Shaping a nanobody against ribosomal protein bS6

How does a protein grip a sheet where greasy side chains, charges and exposed backbone lie side by side? That was the problem posed by our target, small ribosomal subunit protein bS6 from Actinomycetota. All the structures and binding outcomes here were computed, not measured.

The target: MRRYEMMIIVTDTLEEEAAVAAFDRAKDILAQQGGTLLDEAWWGRRKLAYEINKRDFGYYGVLDFEGTSEAVAELERLLKISDDIVRFKTVRPEIRVRASA

The starting nanobody: QVQLQESGGGLVQPGGSLRLSCAASGFTFGNHAMSWVRQAPGEGREWVSRIGRDGSYIYYADSVKGRFTIARDNVKNTLYLLMDSLKSDDTAVYYCARLGIDFETEELFYYWGQGTQVTVSS

In silico complex, binder last:
Amino acid sequence: MRRYEMMIIVTDTLEEEAAVAAFDRAKDILAQQGGTLLDEAWWGRRKLAYEINKRDFGYYGVLDFEGTSEAVAELERLLKISDDIVRFKTVRPEIRVRASA
Amino acid sequence: QVQLQESGGGLVQPGGSLRLSCAASGFTFGNHAMSWVRQAPGEGREWVSRIGRDGSYIYYADSVKGRFTIARDNVKNTLYLLMDSLKSDDTAVYYCARLGIDFETEELFYYWGQGTQVTVSS
């Protein structure tokens, strides 16, 4: 069991309720693979890149969890073949802290 | 902008109780898991407890299990920590914390507030 962070971007062609459902299915897959959810956040629809003339949007969600490498591999496989997932990124976390405004 | 404001700390005798609150604003509170983190003088940060965005997926550090209770009120945008059977080892500044992301770099971090001091002494 190791700690992972996964950022998931869901297509903006979905209404937000459907995008949240797609994000929540990732949590279900994680649980089915024996993983333990440690943290989660949903930012909703956001611009994907901060560059002049780029207009792409997506729904941002993050999962922070513990799991085996096999659990992560299966979750990534299912996300990769899903039509609803634009992008995901899995990293081993390094905790950074910022004061609130 | 994200704002987190802790309150409810104070001086208490061993065995006493306190209720901490964290008022949140500047974001959709119900979309985020929330954490309590504490820091004693000269020590690192300790994640004390965490609660998922809908009140599920609750975590407690072993040092506080059975004594502390985390709760949230998504209508009032408030996170709570009910602390019972307090010990001197619980003396620390307590912060509420929320996961953040820098959308330009996609780096994760935590927001936390100014903190509230809890002091347990005989």

A script made each change on the incumbent, the best design so far. Changed residues are the nanobody's, and the partners they touch are the target's. Numbering is sequential along each chain, not by an antibody scheme.

Step 1. We begin in CDR3, with Tyr110Trp and Tyr111Lys. Tyr110 hydrogen-bonded to Asp39, touched Ile95 and paired backbones with Arg96 and Arg98, while Tyr111 rested on Ser100. Predicted binding was reduced, and no reliable pose emerged. Tryptophan may have fitted poorly, but either change could have been responsible.

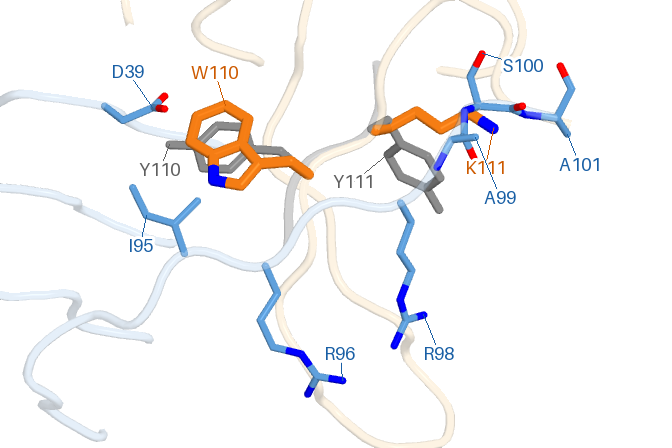
Tyr110Trp and Tyr111Lys overlaid on the earlier pose near Asp39, Arg96 and Ser100, with old side chains gray, new ones orange and target residues blue. Here and below, any dashes link polar atoms that lie close in one sampled model; the text follows the consensus of the predictions, so the two can differ.

Step 2. Ile101Leu moved a branch in a CDR3 side chain lying against Met7 and Trp43. The calculation favored it, and it became the incumbent. Leucine kept both partners, perhaps fitting them more comfortably. Elsewhere, nanobody Arg50 gained a salt bridge to Asp39, and the nanobody's N-terminus lost contacts.

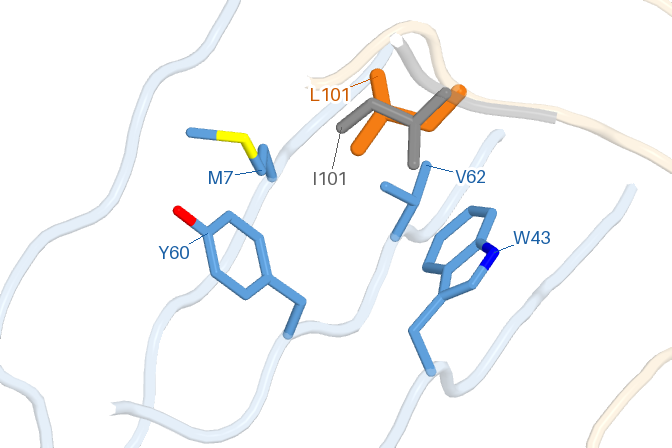
Ile101Leu beside target Met7, Trp43, Tyr60 and Val62.

Step 3. Ala33Gly trimmed a CDR1 residue that touched Glu40 and hydrogen-bonded to its backbone. Predicted binding was essentially unchanged, so the incumbent stayed. Glycine lost the packing but kept the backbone bond, suggesting that the methyl group was dispensable.

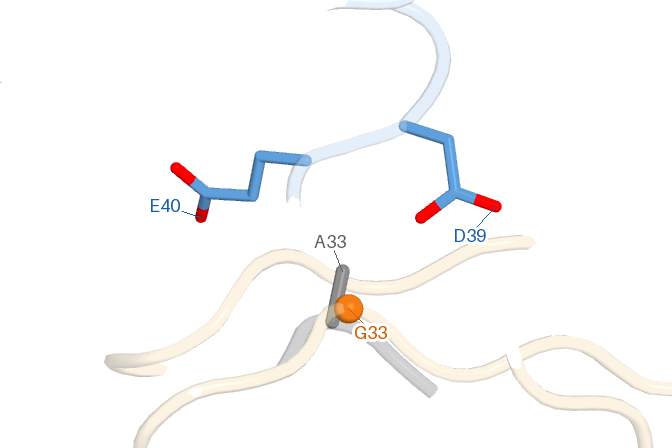
Ala33Gly beside target Asp39 and Glu40.

Step 4. Leu108Ala shortened a CDR3 side chain that leaned on Glu5 and Val62. Computed binding went down sharply. Alanine made a backbone hydrogen bond to Arg96 but reached neither old partner, and CDR1 lost contacts with Ala41 and Trp42. Leucine's bulk probably helped seat the nanobody.

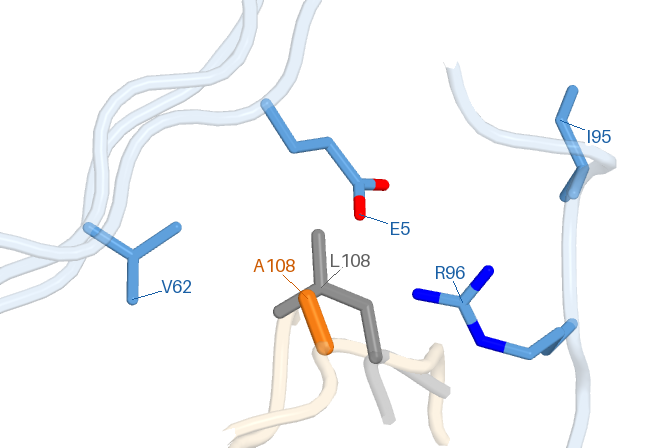
Leu108Ala among target Glu5, Val62 and Arg96.

Step 5. Glu106Arg reversed the charge of a CDR3 residue that touched Met7 and formed salt bridges with Arg87 and Lys89. This was strongly disfavored by the calculation. No dependable pose remained, plausibly because arginine faced repulsion from those positive partners.

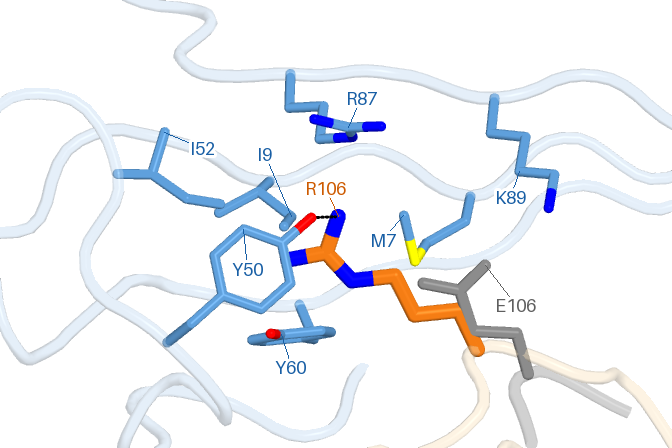
Glu106Arg near target Met7, Arg87 and Lys89.

Step 6. Ala33Gly returned, now with Tyr57Phe in CDR2. Ala33 sat against Glu40, and Tyr57 against Leu37, Leu38 and Glu40. Predicted binding improved, and both changes were carried forward. Glycine kept its backbone bond, and phenylalanine added contact with Asp39, although nanobody Arg50 lost its salt bridge there. Since glycine alone had been neutral, removing the hydroxyl probably helped, by itself or together with glycine.

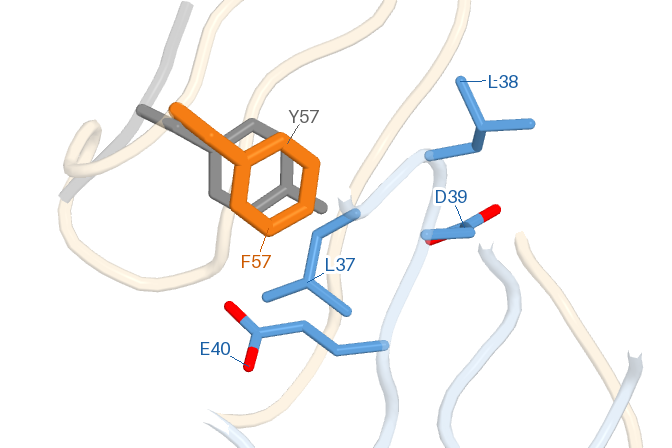
Tyr57Phe along target Leu37, Leu38, Asp39 and Glu40.

Step 7. Next came Arg50Val with Leu101Phe. Arg50, in CDR2, touched Leu38 and lay near the like-charged Arg3; Leu101 contacted Met7, Trp43 and Tyr60. Predicted binding was weaker. Valine touched Asp39 instead, phenylalanine added Val62, and nanobody Glu106 lost contact with Met7. The ring may have crowded that patch, but the two effects could not be separated.

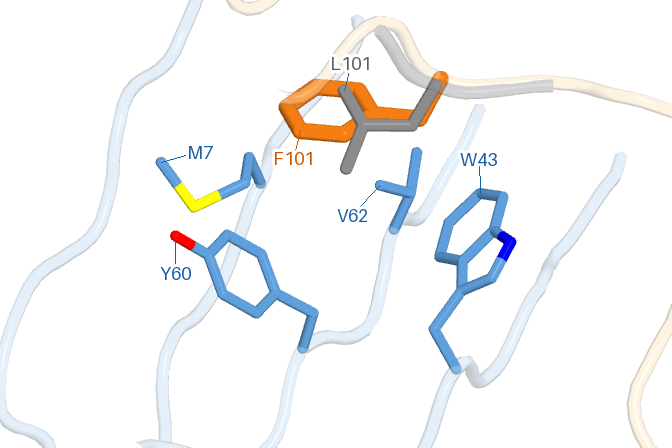
Leu101Phe among target Met7, Trp43, Tyr60 and Val62.

Step 8. His32Tyr enlarged a CDR1 ring resting on Ala41 and Trp43. Computed binding went up, making this the incumbent. Tyrosine held the same partners, while nanobody Leu99 picked up Ala41 and nanobody Tyr111 touched Ser100. The larger ring likely covered this nonpolar surface better.

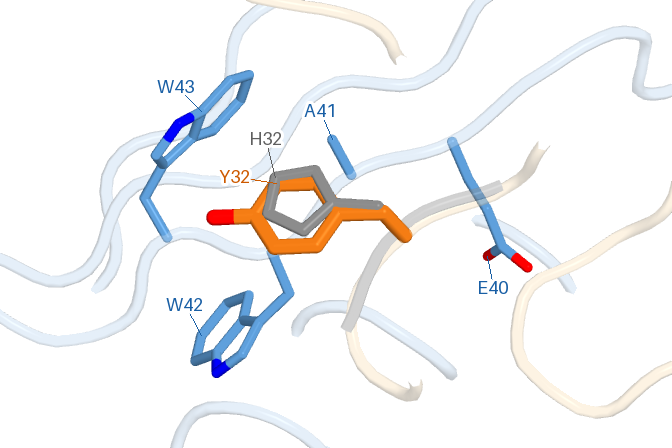
His32Tyr beside target Ala41, Trp42 and Trp43.

Step 9. Arg53Ala removed a CDR2 charge that sat near the positive Lys27 and formed salt bridges with Asp24 and Glu40. Predicted binding was greatly reduced, and the complex could not be placed with confidence. Those bridges apparently outweighed any repulsion from the lysine.

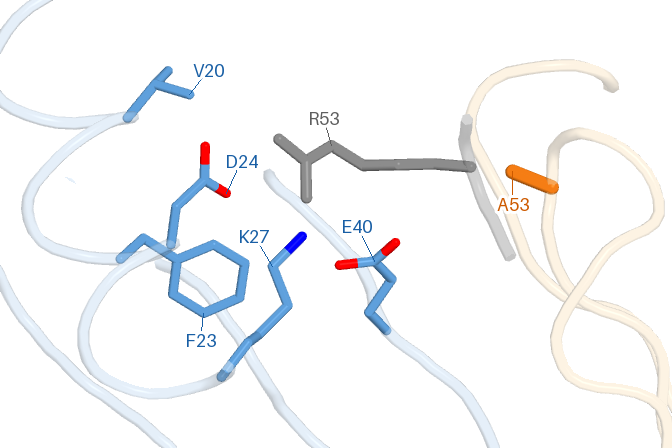
Arg53Ala near target Asp24, Lys27 and Glu40.

Step 10. Leu99Tyr and Glu106Asp came together in CDR3. Leu99 touched Asp39, Ala41 and Val62, while Glu106 reached Met7, Arg87 and Lys89. The pair was expected to hurt considerably. Tyrosine added hydrogen bonds to Glu5 and Asp64, but aspartate only grazed its partners. The shorter acid's lost salt bridges offered one explanation, and tyrosine's bulk another.

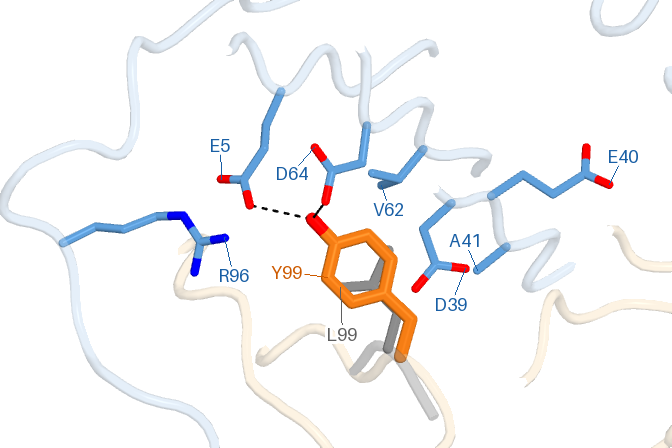
Leu99Tyr among target Glu5, Asp39, Val62 and Asp64.

Step 11. Gly33Ala and Leu101Ile restored two starting residues, where glycine bonded to the Glu40 backbone and leucine met Met7, Trp43 and Tyr60. Computed binding dropped steeply, leaving no trustworthy pose. The starting design had accommodated both residues, so the contacts did not explain a loss this large; the intervening changes may have left less room.

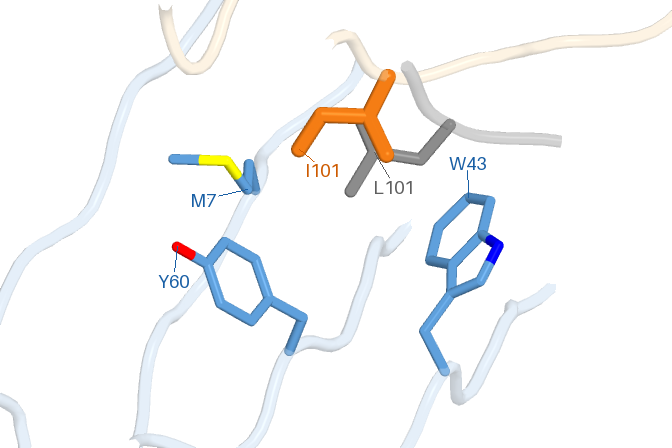
Leu101Ile beside target Met7, Trp43 and Tyr60.

Step 12. Arg50Tyr replaced the arginine lying on Leu38, close to Arg3. The calculation disfavored it heavily. Tyrosine touched Leu38 and Asp39 and hydrogen-bonded to the Glu40 backbone, but nanobody Phe57 lost Leu38 and Asp39. The new ring seemed to displace its neighbor.

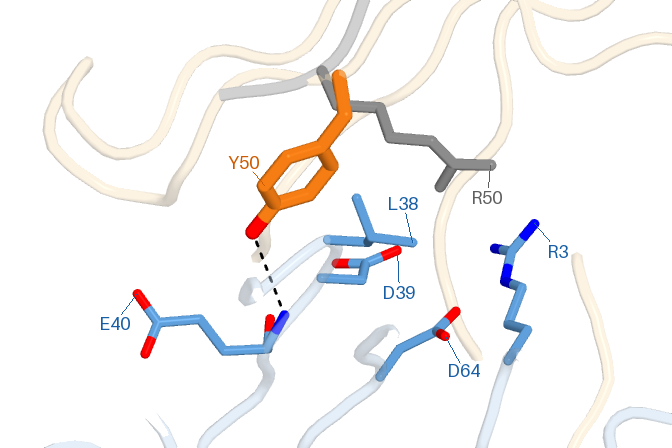
Arg50Tyr near target Arg3, Leu38, Asp39 and Glu40.

Step 13. Gly33Ser added a small polar side chain where glycine paired with the Glu40 backbone. Predicted binding was much weaker. Serine hydrogen-bonded to Asp39, but the Glu40 pairing vanished, as did the backbone bond from nanobody Asn31 to Trp42. The side chain probably pushed CDR1 off the target strand.

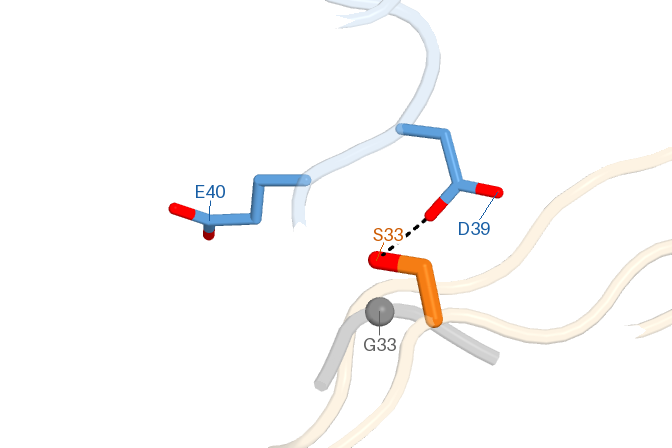
Gly33Ser beside target Asp39 and Glu40.

Step 14. Gly33Thr put a branched side chain at that same backbone contact with Glu40. Computed binding fell a long way, and no convincing pose was found. Crowding against the strand was again the likely cause.

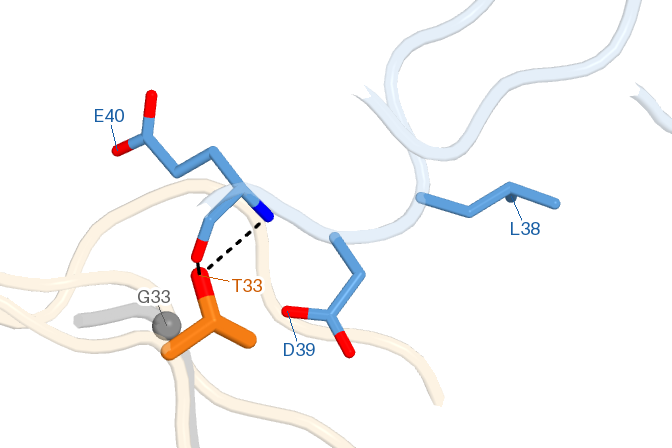
Gly33Thr beside target Leu38, Asp39 and Glu40.

Step 15. Leu101Val shortened the side chain spanning Met7, Trp43 and Tyr60. This was expected to hurt badly. Valine retained only Trp43, apparently lacking the reach to cover the patch.

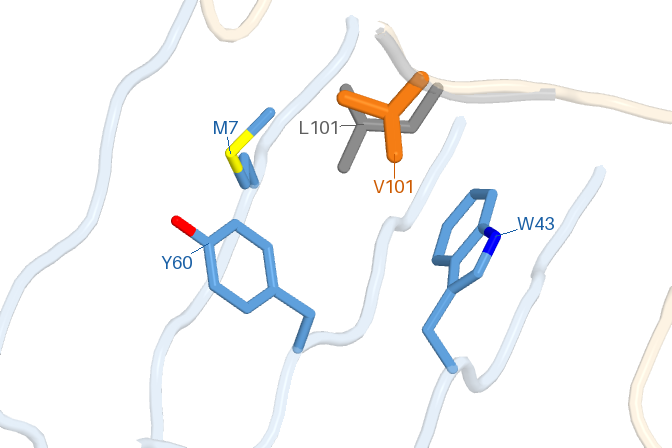
Leu101Val with target Met7, Trp43 and Tyr60.

Step 16. Phe57Ile removed the ring lying along Leu37 through Glu40. Predicted binding stayed about level, and the incumbent kept phenylalanine. The new isoleucine made no lasting contact, but nanobody Ile58 took up Leu37 and Leu38, which may have compensated.

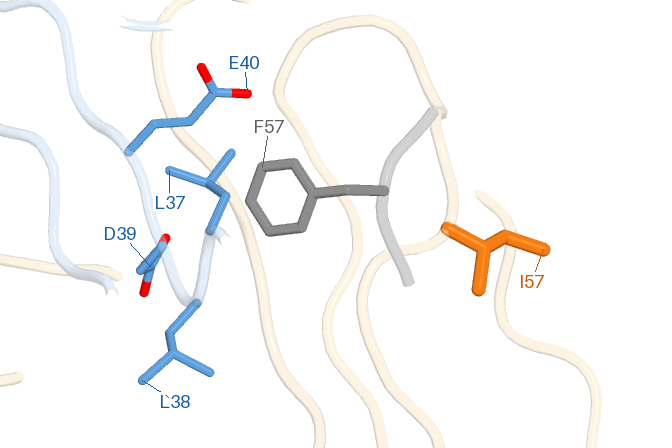
Phe57Ile along target Leu37, Leu38, Asp39 and Glu40.

Step 17. Leu101Ser placed a hydroxyl where leucine met Met7, Trp43 and Tyr60. Predicted binding was reduced. Serine lost Met7 but touched Trp43 and hydrogen-bonded to Tyr60, which perhaps explained why it cost less than valine.

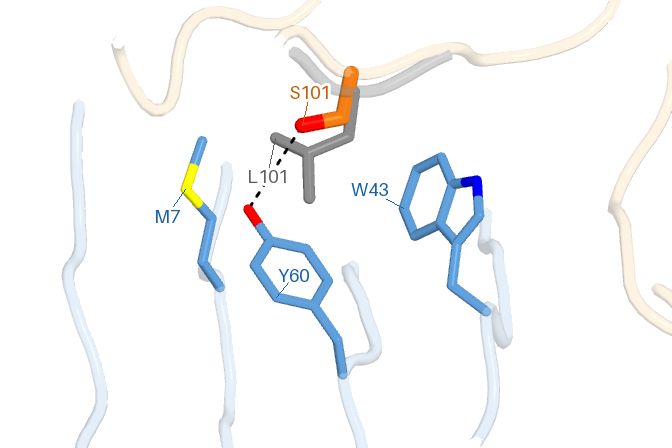
Leu101Ser with target Met7, Trp43 and Tyr60.

The best design was therefore that of step 8, carrying His32Tyr, Ala33Gly, Tyr57Phe and Ile101Leu. Its predicted binding was far stronger than at the start, and its interface was modelled with confidence.

Its sequence: QVQLQESGGGLVQPGGSLRLSCAASGFTFGNYGMSWVRQAPGEGREWVSRIGRDGSFIYYADSVKGRFTIARDNVKNTLYLLMDSLKSDDTAVYYCARLGLDFETEELFYYWGQGTQVTVSS

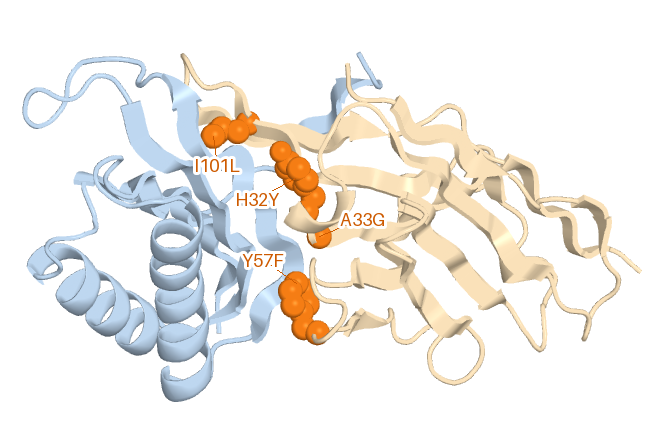
The final complex, with the target pale blue, the nanobody pale orange and side chains that differ from the start as orange spheres.

So what did this target want? The predictions favored backbone pairing along two stretches: nanobody Asn31 and Gly33 with target Trp42 and Glu40, and nanobody Tyr110 and Trp112 with target Arg96, Arg98 and Ser100. For packing, they favored tyrosine at nanobody position 32 over Ala41 and Trp43, leucine at 101 across Met7, Trp43 and Tyr60, and leucine at 108 against Val62. For charge, they favored arginine at 53 facing Asp24 and Glu40, and glutamate at 106 facing Arg87 and Lys89. Position 57 accepted phenylalanine or isoleucine.

They argued against removing or reversing those charges, shrinking those leucines, or placing serine or threonine at 33 or tyrosine at 50. On this surface, a new hydrogen bond was not expected to repay the loss of the fit around it.